Mutations at a nanobody interface with a DUF222 domain-containing protein

The site on this DUF222 domain-containing protein from a Streptosporangiales bacterium mixes acidic side chains with arginines and offers little nonpolar surface. A binder must accommodate both signs of charge while displacing the water around them. All structures were computed, and every effect on binding was judged from a prediction model's assessment of the interface, not measured.

Target sequence: MRKPRHDQRQDWDYDELVAELRAWAAGDYGIEAAVDLLAAHGHWLARRDFRDACLHATAEHLVTDFDLPQVWLGFDTAAAIADHGRVPASGSELQMLAVAVELAGYSTSRPLGDLLRGLDDANTGHVLDAIAHAAGRRVVVSP

Starting nanobody: EVQLVESGGGLVQAGGSLRLSCVASGIIVSKRSLAWYRQPPGNERDWVATITRKNIFYADSVKGRFTVSRDNAKNTLYLQMNSLEPEDTATYYCWDDKTDIWGQGTLVTVSS

The two are predicted to dock like this:
Amino acid sequence: MRKPRHDQRQDWDYDELVAELRAWAAGDYGIEAAVDLLAAHGHWLARRDFRDACLHATAEHLVTDFDLPQVWLGFDTAAAIADHGRVPASGSELQMLAVAVELAGYSTSRPLGDLLRGLDDANTGHVLDAIAHAAGRRVVVSP
Amino acid sequence: EVQLVESGGGLVQAGGSLRLSCVASGIIVSKRSLAWYRQPPGNERDWVATITRKNIFYADSVKGRFTVSRDNAKNTLYLQMNSLEPEDTATYYCWDDKTDIWGQGTLVTVSS
Repeated sequence: MRKPRHDQRQDWDYDELVAELRAWAAGDYGIEAAVDLLAAHGHWLARRDFRDACLHATAEHLVTDFDLPQVWLGFDTAAAIADHGRVPASGSELQMLAVAVELAGYSTSRPLGDLLRGLDDANTGHVLDAIAHAAGRRVVVSP
Repeated sequence: EVQLVESGGGLVQAGGSLRLSCVASGIIVSKRSLAWYRQPPGNERDWVATITRKNIFYADSVKGRFTVSRDNAKNTLYLQMNSLEPEDTATYYCWDDKTDIWGQGTLVTVSS
């Protein structure tokens, strides 16, 4: 059975969603780092169930003629997912979500060592890049 | 308007391989984020993999065994499934992220 389409403001594919989230995050290094980490990991932002739970859209009457973002993430809800795991996900996938939550300025129940233990090389690299961004790191050598 | 048609499912022994196809109309696959999901018998649909314009992402449960690709000339998305396990038994669906449109699915049964 087809669902009626009533949520047209949430008709973003992955690439469009990432662009909108980056627009929302702009100006906050921690939230920028969290969004960039989730985008680089690619798991959570690709999932319809995660979006249904954590993605919020600006009300239709407020999406007129200004630069306000159309969408944002509810990191409080994301923290609950990372801590309670009521969705199908691997331990590594939940760890990456928890790191993003912490970078955004929210708390999980997991100590830092548990967030980092056992990540593969690709995910470790994504986490290190995100930490550097959240800390306000600048390029120290001329590119 | 958007239509997705999966094919290539069937019965295969554990350790075997299958390639699934998703033929799209009403969209251009190279300009879209598309995903594979699967629904094991009696369970909810689980995310398998997403291909975007720039990236391909996999669930940890399939990483290293499944490969997503597309053929832009045929407007078709593929899922190459290797080293199949009985736990991979499911109906596999193609999903268009932007429109929330699903194909009708193709059944994969992996026997031991």

Residues are numbered sequentially along each chain, not by an antibody scheme. All mutations were in the nanobody.

Trial 1 made Arg53→Lys and Lys54→Ser in CDR2. Arg53 lay against target Asp15 and hydrogen-bonded to it through its own backbone, while Lys54 had no stable contact. The variant ranked far higher and became the current lead. Lys53 kept the same interactions and Ser54 gained none, so the contacts did not explain the improvement.

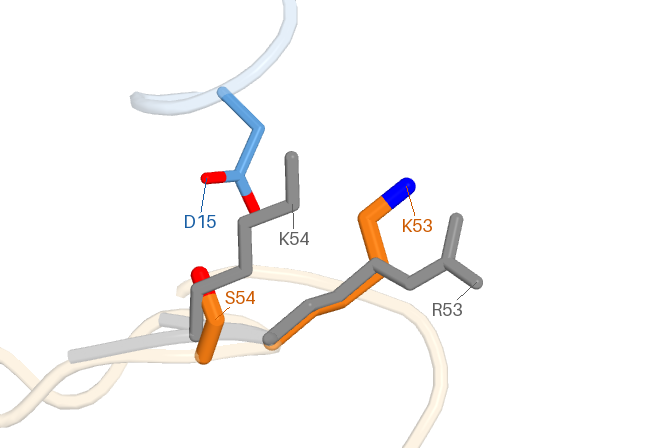
Arg53→Lys and Lys54→Ser with target Asp15, showing old side chains in gray, new ones in orange and target residues in blue. Here and below, any dashes link polar atoms that lie close in one sampled model; the text follows the consensus of the predictions, so the two can differ.

Trial 2 lengthened two CDR3 acids with Asp97→Glu and Asp100→Glu. Asp97 touched target Asp13, hydrogen-bonded to the target Tyr14 backbone and formed a salt bridge with target Arg51; Asp100 paired with target Arg48. The variant ranked far below the current lead and could not be placed reliably on the target. Since charge was preserved, the extra methylene may have misaligned one or both carboxylates.

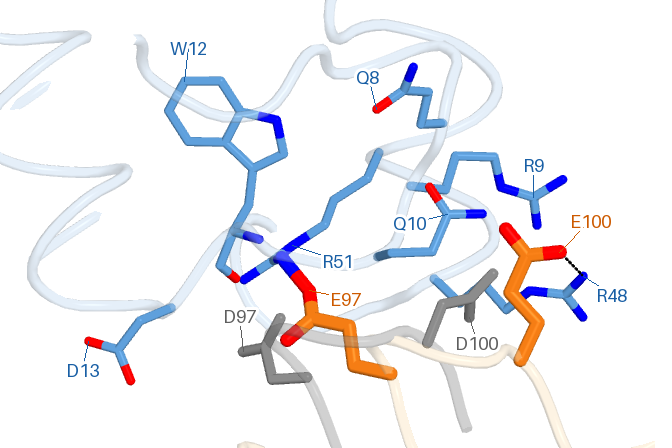
Asp97→Glu and Asp100→Glu with target Arg9, Asp13, Arg48 and Arg51.

Trial 3 combined Arg32→Gly in CDR1 with Phe57→Leu and Tyr58→Ala in CDR2. Phe57 rested on target Tyr14, His41 and Gly42, whereas Arg32 and Tyr58 only grazed target Asp13 and Glu93, respectively. This design ranked better, and all three mutations were carried forward. Leu57 retained target Tyr14 and Gly42, Gly32 still skimmed target Asp13, and Ala58 brushed target His43. Elsewhere in the binder, Ser33 lost its contacts with target Asp13, and Thr50 loosened from target Ala46. Smaller side chains may have eased the fit, but no single mutation could be credited.

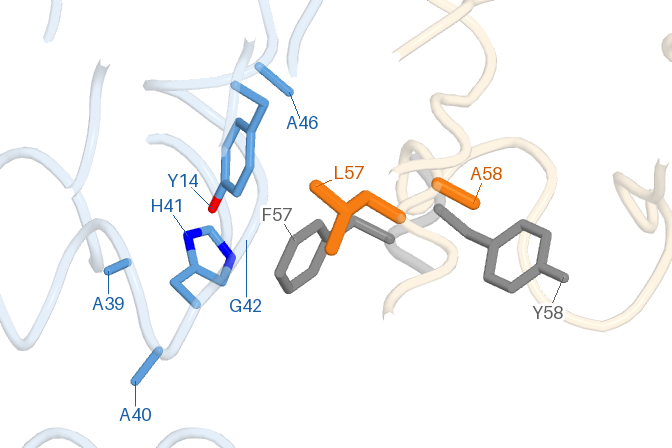
Phe57→Leu and Tyr58→Ala with target Tyr14, His41 and Gly42.

Trial 4 introduced Gly32→Ser, Lys53→Ile and, in CDR3, Lys98→Ala. Gly32 and Lys53 now lay at the fringes of target Asp13 and Asp15, and Lys98 formed a salt bridge with target Glu16. Binding was predicted to be much weaker, with no dependable pose. Loss of the salt bridge was one plausible cause.

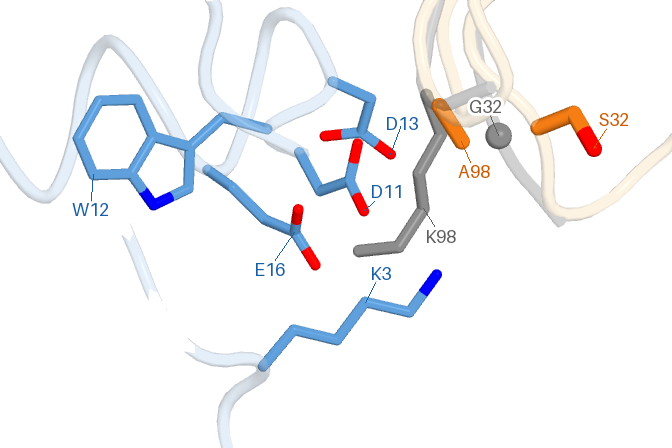
Lys98→Ala and Gly32→Ser overlaid on the earlier pose, with target Asp13 and Glu16.

Trial 5 paired Ser33→Asp in CDR1 with Thr52→Ser in CDR2. Both original residues engaged target Tyr14, Ser33 by a hydrogen bond to its backbone and Thr52 by packing. The pair ranked far worse, leaving the new contacts uncertain. Asp33 may have been repelled by target Asp13 and Asp15, and Ser52 lacked a methyl group that could have aided packing.

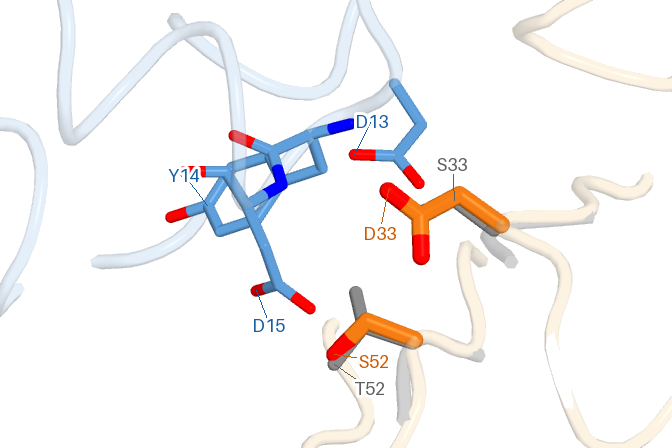
Ser33→Asp and Thr52→Ser on the earlier pose, with target Asp13, Tyr14 and Asp15.

Trial 6 made Ser33→Lys along with Thr50→Tyr and Ala59→His in CDR2. Ser33 bonded to the target Tyr14 backbone, Thr50 grazed target Ala46, and Ala59 brushed target His43 and Glu93. The result ranked much lower and had no reliable orientation. All three side chains grew, suggesting crowding.

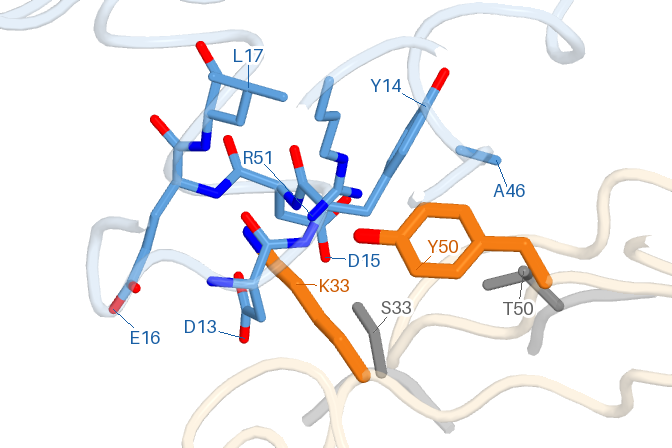
Ser33→Lys and Thr50→Tyr on the earlier pose, with target Tyr14 and Ala46.

Trial 7 tested Thr52→Tyr with Trp95→Asp and Asp97→Trp in CDR3. Thr52 contacted target Tyr14, Trp95 lay against target Arg48, and Asp97 in the current lead bridged target Arg9 as well as Arg51. The variant was predicted to bind far more weakly, and its placement was unresolved. Removing both an aromatic face and a well-placed carboxylate probably weakened the hold on these arginines.

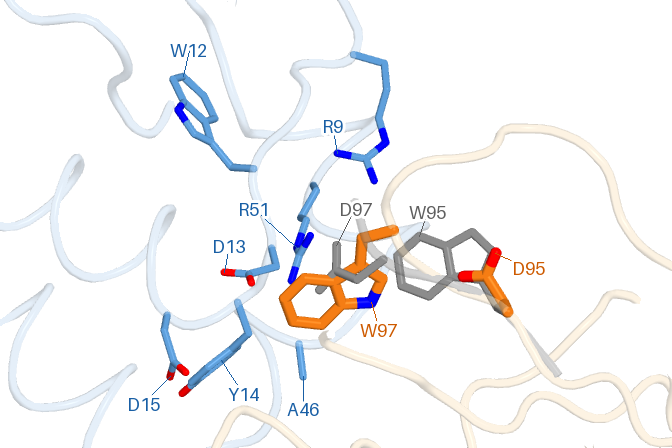
Asp97→Trp and Trp95→Asp on the earlier pose, with target Arg9, Tyr14 and Arg51.

Trial 8 comprised Thr52→Asn, Leu57→Phe and Asp100→Ala. Thr52 and Leu57 both met target Tyr14, and Asp100 paired with target Arg48. It ranked far worse, without a trustworthy pose. Phenylalanine had been accommodated at position 57 earlier, so the missing carboxylate or the more polar Asn52 seemed likelier causes.

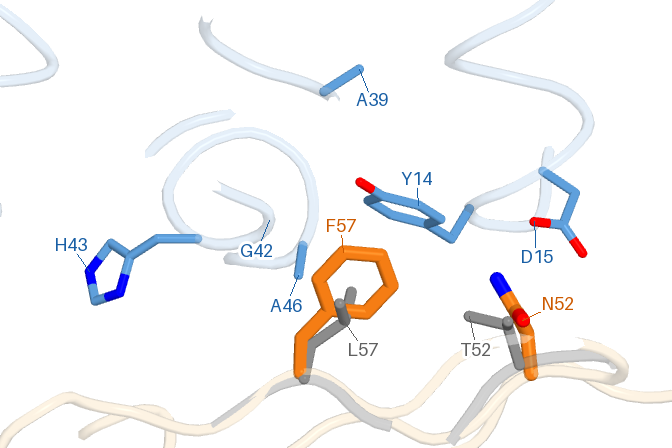
Leu57→Phe and Thr52→Asn on the earlier pose, with target Tyr14 and Gly42.

Trial 9 joined Lys31→Ala in CDR1 to Thr50→Val and Leu57→Val. Lys31 and Thr50 made marginal contact with target Asp13 and Ala46, while Leu57 sat against target Tyr14 and Gly42. The combination ranked far lower, and no contacts could be assigned. Valine may have been too short to replace leucine, though the lost charge or hydroxyl could also have mattered.

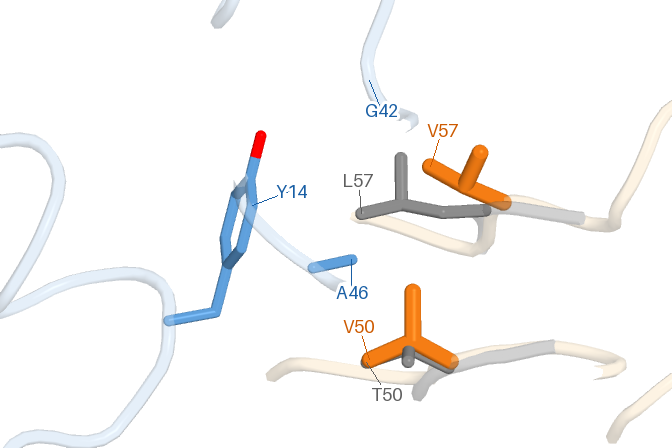
Leu57→Val and Thr50→Val on the earlier pose, with target Tyr14, Gly42 and Ala46.

In trial 10, Ser33→Gly and Asp97→His replaced two residues that hydrogen-bonded to the target Tyr14 backbone. Much weaker binding was predicted, with the geometry in doubt. Glycine has no hydroxyl and histidine no negative charge, so the backbone bonds and the salt bridges to target Arg9 and Arg51 probably suffered.

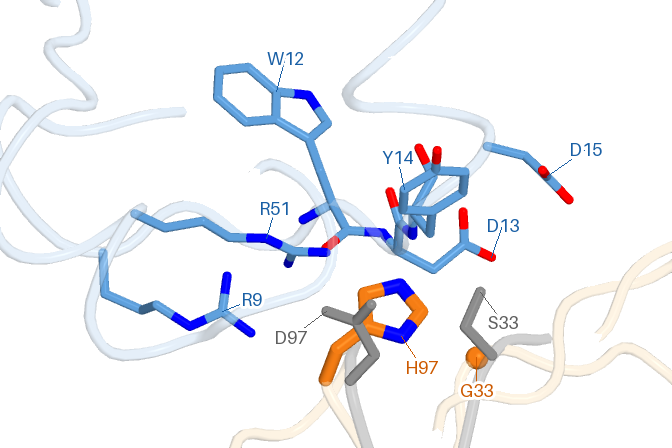
Asp97→His and Ser33→Gly on the earlier pose, with target Arg9, Tyr14 and Arg51.

Trial 11 made Ser33→Thr at the hydrogen bond to target Tyr14, and Ala59→Pro at the light contact with target His43 and Glu93. This variant ranked much worse and yielded no convincing complex. Threonine kept the hydroxyl, but its methyl group may not have fitted, or proline may have strained the CDR2 backbone.

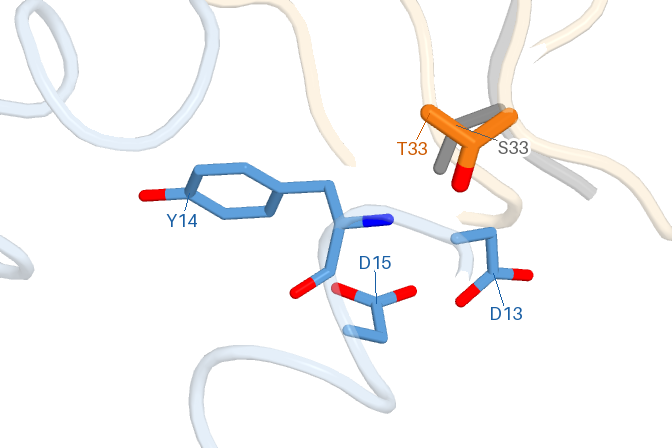
Ser33→Thr on the earlier pose, with target Asp13, Tyr14 and Asp15.

Trial 12 applied Leu57→Met beside target Tyr14 and Gly42, and Asp100→Tyr at the salt bridge to target Arg48. The design ranked far below the current lead, with no settled pose. Tyrosine could not supply the ion pair, and flexible methionine may have packed less firmly.

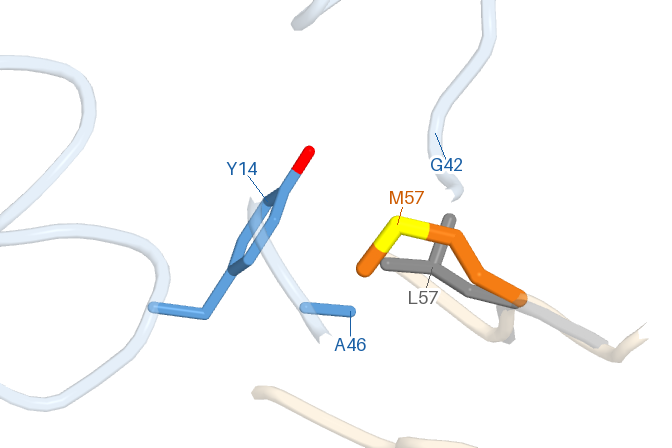
Leu57→Met on the earlier pose, with target Tyr14, Gly42 and Ala46.

Trial 13 combined Thr50→Trp, Ala59→Leu and Lys98→Tyr. Thr50 skimmed target Ala46, Ala59 bordered target His43 and Glu93, and Lys98 paired with target Glu16. Predicted binding was far weaker, and the arrangement was uncertain. Added bulk in CDR2 or the lost positive charge could account for this.

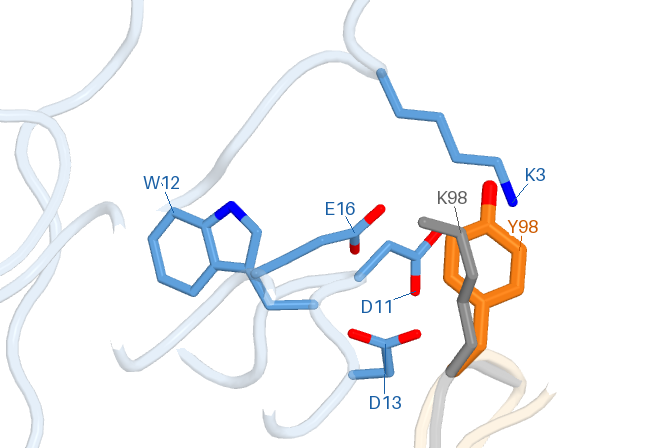
Lys98→Tyr on the earlier pose, with target Asp11, Asp13 and Glu16.

Trial 14 introduced Leu57→Phe, Asp97→His and Asp100→Asn. Leu57 contacted target Tyr14 and Gly42, and the aspartates together engaged target Arg9, Arg48 and Arg51. The variant ranked much lower and could not be positioned with confidence. Neutralizing both acids likely deprived those arginines of their partners.

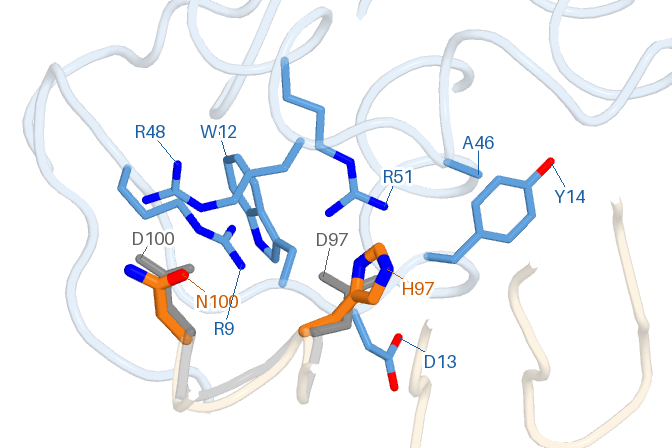
Asp97→His and Asp100→Asn on the earlier pose, with target Arg9, Arg48 and Arg51.

Trial 15 tested Ser33→Thr, Leu57→Phe and Trp95→Tyr. Ser33 and Leu57 engaged target Tyr14, and Trp95 rested on target Arg48. It ranked far worse, with no reliable contacts to inspect. The smaller ring at position 95 may have covered the arginine less well, or Thr33, also present in trial 11, may have been crowded.

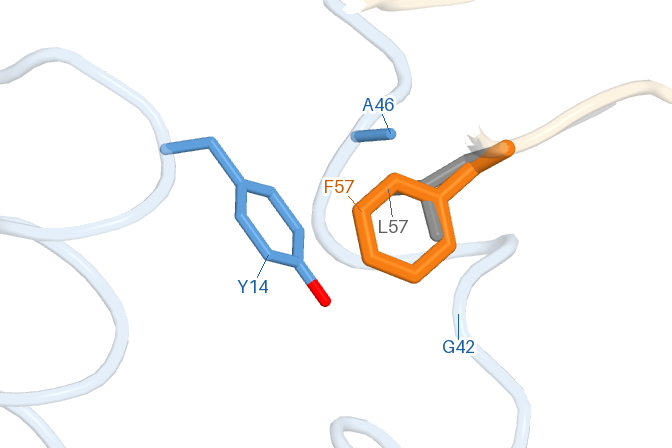
Leu57→Phe on the earlier pose, with target Tyr14, Gly42 and Ala46.

The best design came from trial 3 and carried Arg32→Gly, Arg53→Lys, Lys54→Ser, Phe57→Leu and Tyr58→Ala. It ranked far higher than the starting nanobody, and its interface was predicted with confidence.

Final sequence: EVQLVESGGGLVQAGGSLRLSCVASGIIVSKGSLAWYRQPPGNERDWVATITKSNILAADSVKGRFTVSRDNAKNTLYLQMNSLEPEDTATYYCWDDKTDIWGQGTLVTVSS

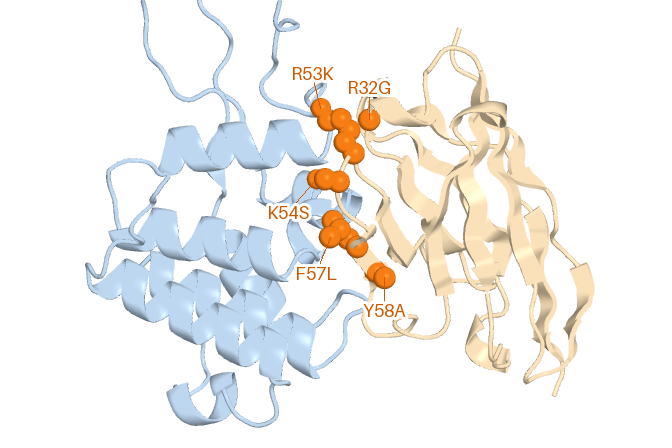
The final complex, with the target in pale blue, the binder in pale orange and side chains that differ from the start as orange spheres.

The predictions favored a CDR3 that matched the target's charges: short acids at 97 and 100 for target Arg9, Arg51 and Arg48, lysine at 98 for target Glu16, and tryptophan at 95 against target Arg48. Around target Tyr14, they favored the small hydroxyl of Ser33 and modest packing groups at Thr52 and Leu57. The binder's framework, never mutated, also contributed: Tyr37 and Trp102 met target Arg48, Trp47 covered target His43, Ala46 and Arg47, Asp46 touched target Pro88, and Asp60 hydrogen-bonded to target Ser90 and Ser92.

Predicted gains came with smaller side chains, mostly at the margins of the interface. The predictions disfavored removing CDR3 charges, lengthening its acids, replacing Ser33 or Thr52, and adding bulk at 50 or 59. Because every trial combined mutations, these preferences for individual positions remain inferences.